Target, an ArsR family transcriptional regulator from Pseudomonadota: MPNNPELDALFQSLADPTRRAILARLAHGPASVTDLAAPFDMALPSFLQHLRKLEDGGLIETTKQGRVRTCTLKVGALTPARTWMEEQRLLWEGRHDRLEDYLRTLTKGPDHG

Starting antibody Fv: VH: QVQLQESGPGLVKPSETLSLTCTVSGFSISNYPNHWVRQAPGKGLEWLGVILMNGNTNYNTPFTSRLTISVDTSKNQFSLKLSSVTAADTAVYYCARDNPWYFDHWGQGTLVTVSS VL: EIVLTQSPDFQSVTPKEKVTITCRASQSLFKALHWYQQKPDQSPKLLIKHASTLVSGIPSRFSGSGSGTDFTLTINSLEAEDAATYYCQQDLQLPATFGQGTKLEIK

This is the structural model for those sequences.
């Protein structure tokens, strides 16, 4: 499938070491923007731009309660990328396995124990 | 006041299952990720695994086939089971709270000896 | 997994000296690096979070610096109770990993 805008946006959101680090930290659970930003040595507007890209890519959601903004991973958001990569893995491994099986039938005959 | 305390048998026979419980107080166990860390005598700290707030677990790669971490929210406890132990599993076992992304509180540790 | 390498493994030090311990990571951590103190027969105690933020209640002679792959714990004017083993730990991603430890002894 040559065009999949949702899958493209997902992979573009992941193609940044800062954004992958943000996601890795959110794997521990929801966190405030302040806590989440703590290990990143950048200005707050730059950090918020990363969060917006992740949110636009469908990977996180942000909720505000009072003065606290909390980020959460969206459950299942990585499924399209995981599914695509698994399909590729099966094609690659299946072709290798089928090739080995085919070559065995050529050299050993039909009833190979 | 936040406290974690490990409990369980201090002696386990080889090939058997090591089973420990961490009892926490001063916080609800469902509100934080909680970890197991061990330290062999005279050695450094080794991370074993975590149980996350949603109940999912993540185990260090060498332990994925032997380790189970579970939680009992009604007792405010989480547990470690490590199967098929050997002398290499002799260590002090710590439980620790994740808040977030660093271990802000640790139990006192409990020594488990695997006798050959 | 992210490997953390501390230096030195062991250091014998005189009271009032400045002590520097380093931690080098196998990949960039940004500032997702923490320092723990473990005194003999005790559990680890958090000293510094996020490379440089001193934890409440920890004496100001402790400080941390660095980002990326190179981090430093500094004890300015060492005291006798600082004899302990020090560990760095990363939380950028699971599995969480520790440095091998740095043992400080008092001369």
């Amino acid at each position: 499938m040559p065009n999949n805008p949702e899958l493209d946006a997902l992979f573009q959101s992941l193609a940044d070491p800062t954004r992958r680090a943000i996601l890795a930290r959110l794997a521990h659970g929801p966190a405030s923007v302040t806590d989440l930003a703590a290990p990143f040595d950048m200005a707050l507007p730059s950090f918020l731009q990363h969060l917006r890209k992740l949110e636009d890519g469908g990977l996180i959601e942000t909720t505000k309660q009072g003065r606290v903004r909390t980020c959460t991973l969206k459950v299942g958001a990585l499924t399209p990328a995981r599914t695509w990569m698994e399909e590729q893995r099966l094609l690659w491994e299946g072709r290798h396995d089928r090739l080995e099986d085919y070559l065995r039938t050529l050299t050993k005959g039909p009833d190979h124990g | 006041q936040v406290q974690l305390q490990e409990s369980g048998p201090g002696l386990v026979k080889p090939s058997e299952t090591l089973s420990l419980t961490c009892t926490v107080s001063g916080f609800s166990i469902s509100n934080y990720p909680n970890h197991w860390v061990r330290q062999a005598p005279g050695k450094g700290l080794e991370w074993l695994g975590v149980i996350l707030m949603n109940g999912n677990t993540n185990y260090n790669t060498p332990f994925t086939s032997r380790l189970t971490i579970s939680v009992d929210t009604s007792k405010n406890q989480f547990s470690l089971k490590l199967s098929s132990v050997t002398a290499a599993d002799t260590a002090v076992y710590y439980c620790a709270r994740d808040n977030p992304w660093y271990f802000d509180h640790w139990g006192q540790g409990t020594l488990v000896t695997v006798s050959s | 997994e992210i490997v953390l390498t501390q230096s030195p493994d062991f250091q014998s030090v005189t009271p009032k000296e400045k002590v520097t311990i380093t931690c080098r990571a196998s990949q960039s951590l940004f500032k997702a690096l923490h320092w723990y103190q473990q005194k003999p027969d005790q559990s680890p105690k958090l000293l510094i979070k996020h490379a440089s933020t001193l934890v409440s209640g920890i004496p100001s002679r402790f400080s941390g610096s660095g980002s990326g792959t190179d981090f430093t714990l500094t004890i300015n004017s060492l005291e006798a109770e600082d004899a302990a083993t020090y560990y760095c730990q990363q939380d950028l991603q699971l599995p969480a990993t520790f440095g091998q430890g740095t043992k400080l002894e008092i001369k």

The site includes the target's helical residues P17, T18, A21, A24, R25, A27, H28, D35, L36 and A38, and loop residues G29 to A31 and P39 to D41. It mixes nonpolar surface with charged side chains and accessible backbone.

Antibody residues are marked VH or VL and numbered sequentially along each chain; unmarked residues belong to the target. All structures and binding effects here are computed rather than measured, however believable they seem. The baseline is the best design so far, initially the starting Fv.

## Step 1: VL 32

VL A32, in CDR-L1, only grazes R25 and P39. What does VL A32->P do?

Result: The modelled interaction gets much weaker, and the antibody has no reliable placement. Proline restricts the backbone and removes an amide hydrogen, so it may distort the loop.

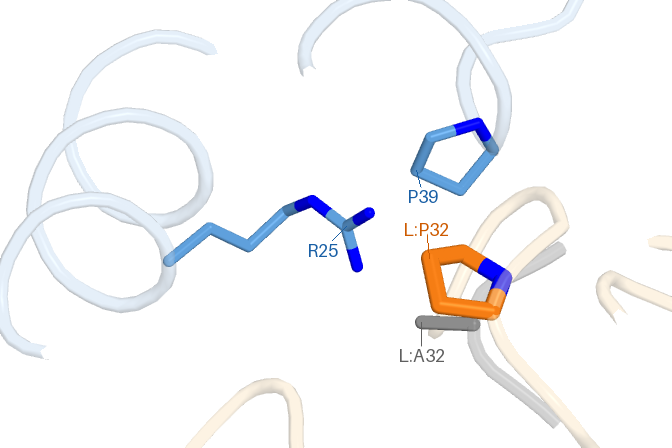
VL A32->P overlaid on the baseline pose near R25 and P39, with the old side chain gray, the new one orange and target residues blue. In every panel, a dashed line is a polar contact in that particular model; the discussion ignores those that don't recur across predictions.

## Step 2: VL 30

VL F30, in the same loop, rests against P17, T18, A21 and F40. How does VL F30->P fare?

Result: The modelled interaction becomes far weaker, with no dependable pose. Proline probably cannot cover this largely nonpolar patch as the phenyl ring does.

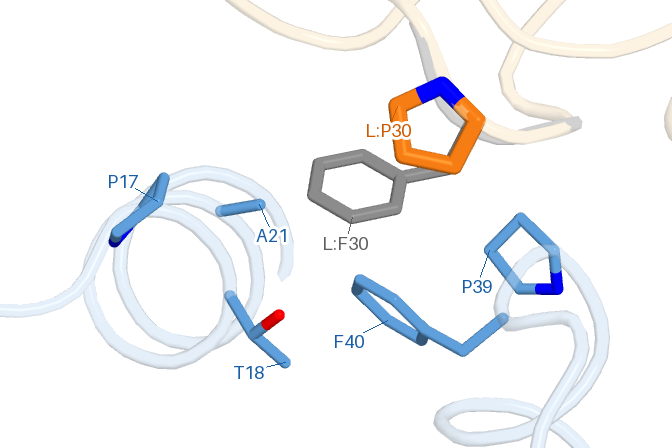
VL F30->P overlaid on the baseline pose near P17, T18, A21 and F40.

## Step 3: VH 101 and VL 31

VH W101, in CDR-H3, contacts R25, H28, A31, D35 and L36 and hydrogen-bonds to the R25 backbone. VL K31 touches P39 and D41, bonding backbone to backbone with P39. What follows from VH W101->E + VL K31->F?

Result: The pair greatly weakens the modelled interaction and leaves the pose uncertain. Replacing a broad ring with a small acid is a likely cause, but neither mutation is tested alone.

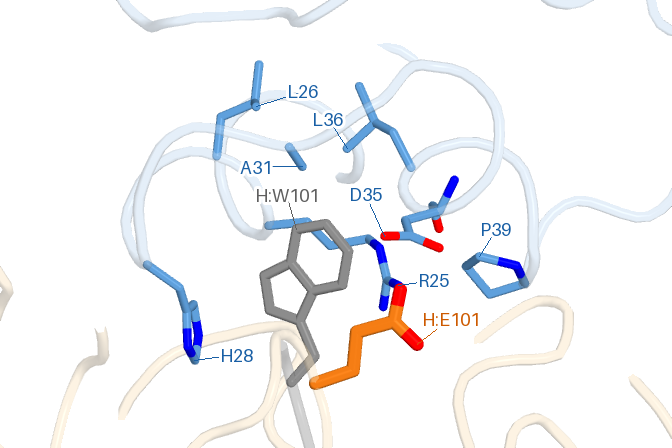
VH W101->E overlaid on the baseline pose near R25, H28, D35 and L36.

## Step 4: VH 33

VH P33, in CDR-H1, just brushes H28. What happens with VH P33->Y?

Result: The modelled interaction gets weaker, and no clear binding arrangement emerges. Tyrosine may be too bulky here, or the loop may rely on proline's rigidity.

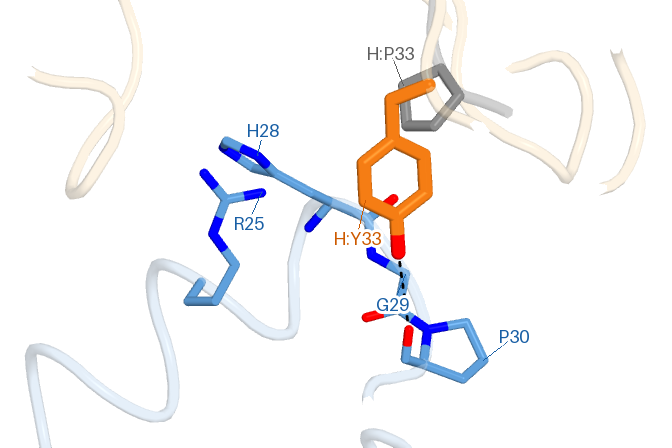
VH P33->Y with R25, H28, G29 and P30.

## Step 5: VL 91

VL D91, in CDR-L3, forms a salt bridge with R25. What is the effect of VL D91->L?

Result: The modelled interaction gets much stronger, and this variant becomes the baseline. VL L91 gives up the bridge and lies against H28, as VH P33 now does, while VH P100 meets R25. VH W101 leaves H28 and A31, moving its hydrogen bond from the backbone of R25 to that of D35. Nonpolar packing around H28, with the accompanying rearrangement, seems worth more than the original charge pair.

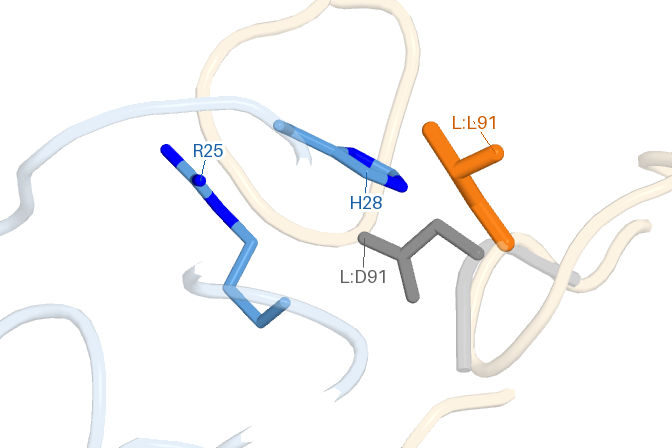
VL D91->L with R25 and H28.

## Step 6: VH 52

VH L52, in CDR-H2, sits against H28. How does the design respond to VH L52->F?

Result: The modelled interaction weakens. The ring still touches only H28, and VL K31 loses D41. The added bulk may shift the antibody without earning a new contact.

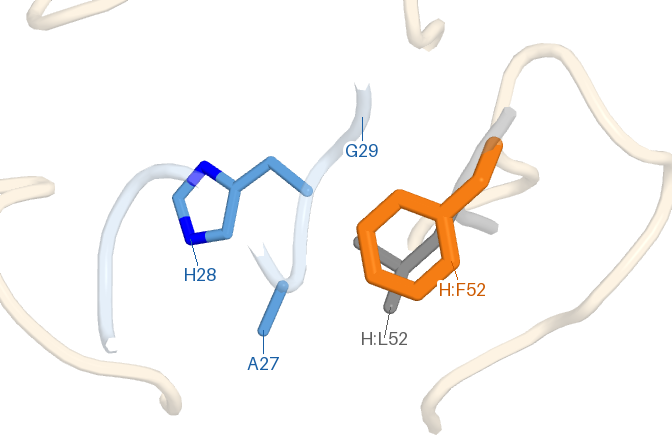
VH L52->F with A27, H28 and G29.

## Step 7: VH 52 and VH 53

VH L52 touches H28, and VH M53 lies over G29 and P30. What comes of VH L52->F + VH M53->T?

Result: Together they strengthen the modelled interaction, and both join the baseline. VH F52 reaches A27 as well as H28, while VH T53 touches G29 and makes a backbone-to-backbone hydrogen bond with H28. VH D98 gains a salt bridge to R25, although VL F30 loses T18. Since phenylalanine alone is unfavorable, the shorter threonine may let the loop settle closer and accommodate the ring. Threonine alone is untested.

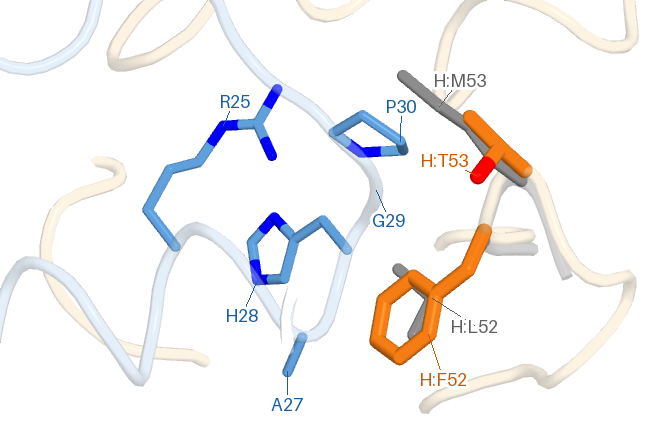
VH L52->F + VH M53->T with R25, A27, H28, G29 and P30.

## Step 8: VH 52 and VL 30

VH F52 covers A27 and H28, and VL F30 covers P17 and F40. What about VH F52->W + VL F30->P?

Result: The modelled interaction is much weaker, without a trustworthy pose. The proline was damaging alone in step 2 and could account for this, so the tryptophan cannot be judged.

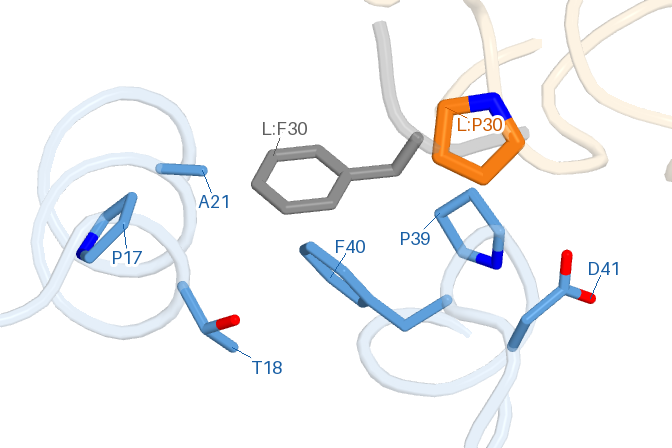
VL F30->P with P17, T18, A21 and F40.

## Step 9: VL 30

The ring of VL F30 meets P17 and F40. Where does VL F30->L, another hydrophobic residue, lead?

Result: It leads to a far weaker modelled interaction and no settled placement. Leucine lacks proline's backbone constraint, so losing the ring's size or flat shape probably matters in itself.

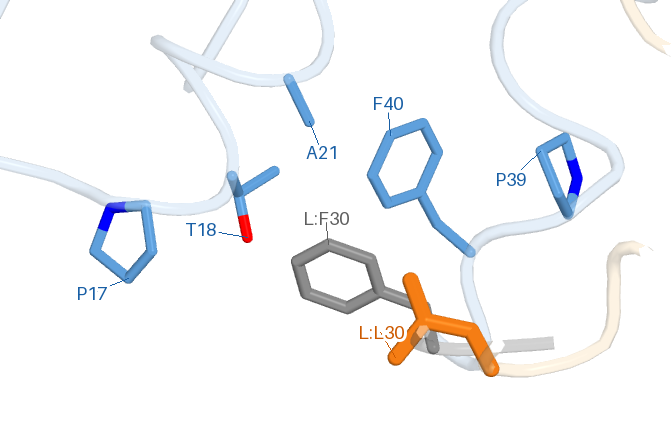
VL F30->L with P17, T18, A21 and F40.

## Step 10: VH 53 and VL 50

VH T53 bonds to the H28 backbone and touches G29, while VL H50, in CDR-L2, contacts A38. What does VH T53->N + VL H50->F do?

Result: The modelled interaction weakens sharply. VL F50 keeps A38 and adds P39, but VH N53 makes no consistent contact. VH P33 loses H28, VH D98 its bridge to R25, and VH W101 a contact with F40. These losses suggest a disturbed VH side, though either mutation could be responsible.

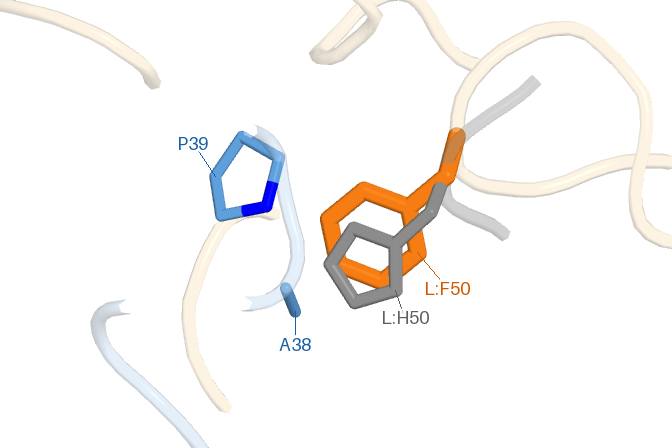
VL H50->F with A38 and P39.

## Step 11: VH 33

VH P33 now rests on H28. How does VH P33->Q turn out?

Result: The modelled interaction gets much weaker. Glutamine only skims R25, H28 and G29. VH F52 loses A27, and VH T53 loses both H28 and G29. A new backbone hydrogen bond from VH P100 to R25 and VL F30 contacts with T18 and A21 do not compensate. With tyrosine also unfavorable, compact, rigid proline may help seat the neighboring CDR-H2.

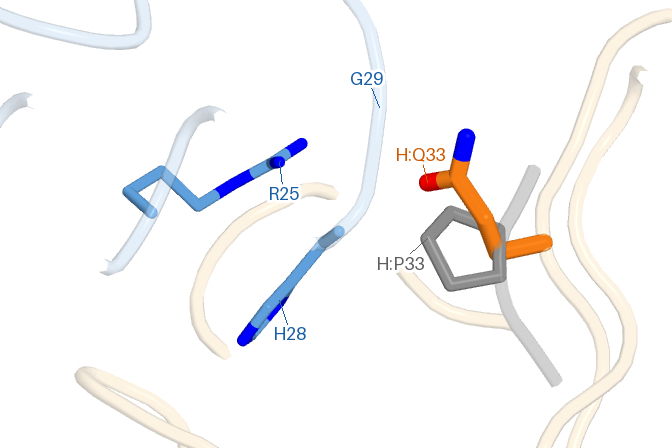
VH P33->Q with R25, H28 and G29.

## Step 12: VH 98

VH D98, in CDR-H3, has a salt bridge to R25. What changes with VH D98->E?

Result: The modelled interaction gets stronger, and the mutation enters the baseline. Glutamate keeps the bridge, packs against R25 and H28, and hydrogen-bonds to H28. VH W101 adds a hydrogen bond to the L36 backbone. The extra methylene apparently lets one acid reach two target residues.

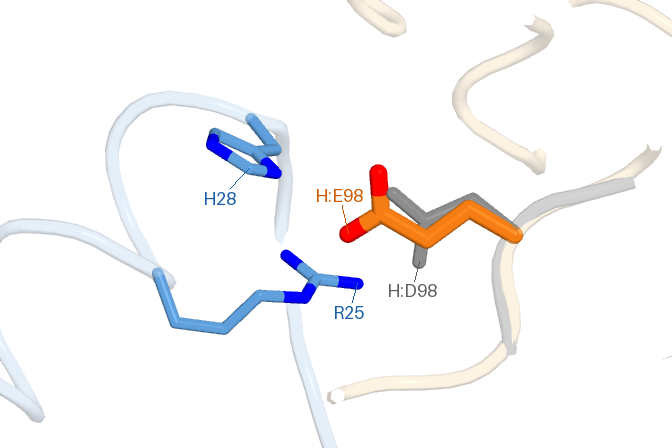
VH D98->E with R25 and H28.

## Step 13: VH 53 and VH 101

VH T53 engages H28 and G29. VH W101 contacts R25, L36, P39 and F40 and bonds to the backbones of D35 and L36. What follows from VH T53->E + VH W101->L?

Result: The modelled interaction becomes much weaker, and the pose is unresolved. Leucine has neither tryptophan's breadth nor its ring NH, a plausible explanation, but the glutamate may contribute too.

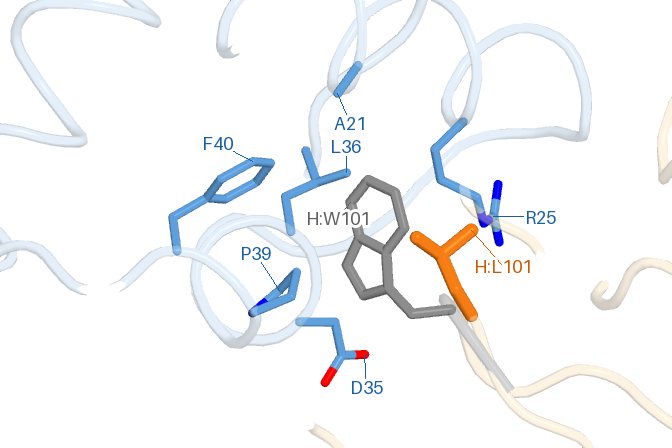
VH W101->L overlaid on the baseline pose near R25, D35, L36, P39 and F40.

## Step 14: VL 30

VL F30 still lies against P17 and F40. How does VL F30->Y compare?

Result: The modelled interaction is about unchanged, so the baseline keeps phenylalanine. Tyrosine retains F40 and trades P17 packing for a hydrogen bond to the T18 backbone, while VL K31 loses D41. Set beside leucine and proline, this suggests that the aromatic ring is what counts.

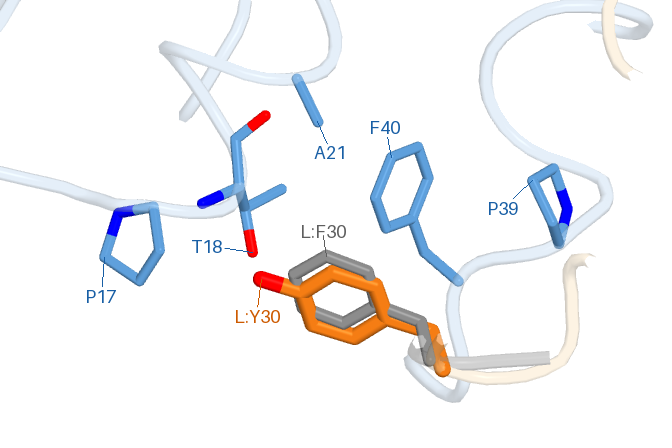
VL F30->Y with P17, T18 and F40.

## Step 15: VL 32

VL A32 now sits against P39. What is the effect of VL A32->Q?

Result: A much weaker modelled interaction follows. Glutamine keeps P39, VH P100 gains H28, and VH W101 touches A24 and bonds to H28. However, VH F52 loses A27, and VH T53 loses H28 and G29. The longer side chain may tilt the antibody and lift CDR-H2 away.

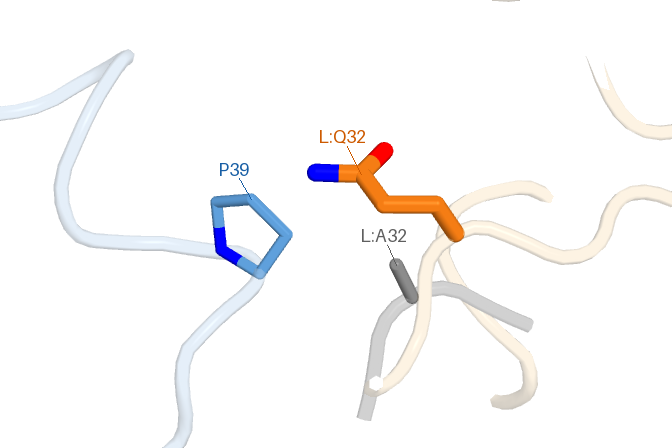
VL A32->Q with P39.

## Step 16: VH 99

VH N99, in CDR-H3, hardly reaches D35. What happens with VH N99->K?

Result: The modelled interaction holds roughly steady, and the baseline stays. Lysine forms a salt bridge with D35, while VH W101 loses its bond to the L36 backbone. The gain and loss may cancel.

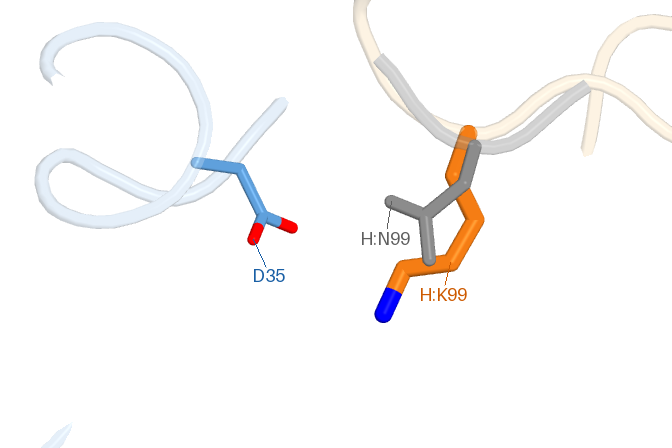
VH N99->K with D35.

## The final design

The best design carries VH L52->F + VH M53->T + VH D98->E + VL D91->L. Its modelled interaction is much stronger than that of the starting Fv, and its interface is confidently predicted.

Final sequence: VH: QVQLQESGPGLVKPSETLSLTCTVSGFSISNYPNHWVRQAPGKGLEWLGVIFTNGNTNYNTPFTSRLTISVDTSKNQFSLKLSSVTAADTAVYYCARENPWYFDHWGQGTLVTVSS VL: EIVLTQSPDFQSVTPKEKVTITCRASQSLFKALHWYQQKPDQSPKLLIKHASTLVSGIPSRFSGSGSGTDFTLTINSLEAEDAATYYCQQLLQLPATFGQGTKLEIK

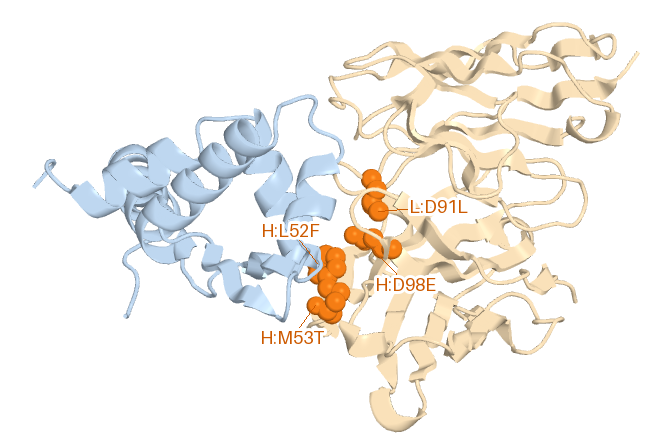
The final complex, with the target pale blue, the antibody pale orange and the mutated side chains as orange spheres.

## What this target wants

The predictions favor a binder that surrounds R25 and H28. Glutamate at VH 98 reaches both, leucine is preferred to aspartate at VL 91, and proline suits VH 33. Phenylalanine at VH 52 is favored when paired with threonine at VH 53, whose backbone bonds to H28.

Toward P39 and F40, they favor keeping tryptophan at VH 101, although it is only ever replaced alongside another mutation. VL 30 calls for an aromatic ring, either phenylalanine or tyrosine, and VL 32 for a small alanine.

The predictions argue against proline at VL 30 or VL 32, leucine at VL 30, and larger residues at VH 33 or VL 32. A new contact or salt bridge need not improve predicted binding, especially if it costs a hydrogen bond to the target's backbone.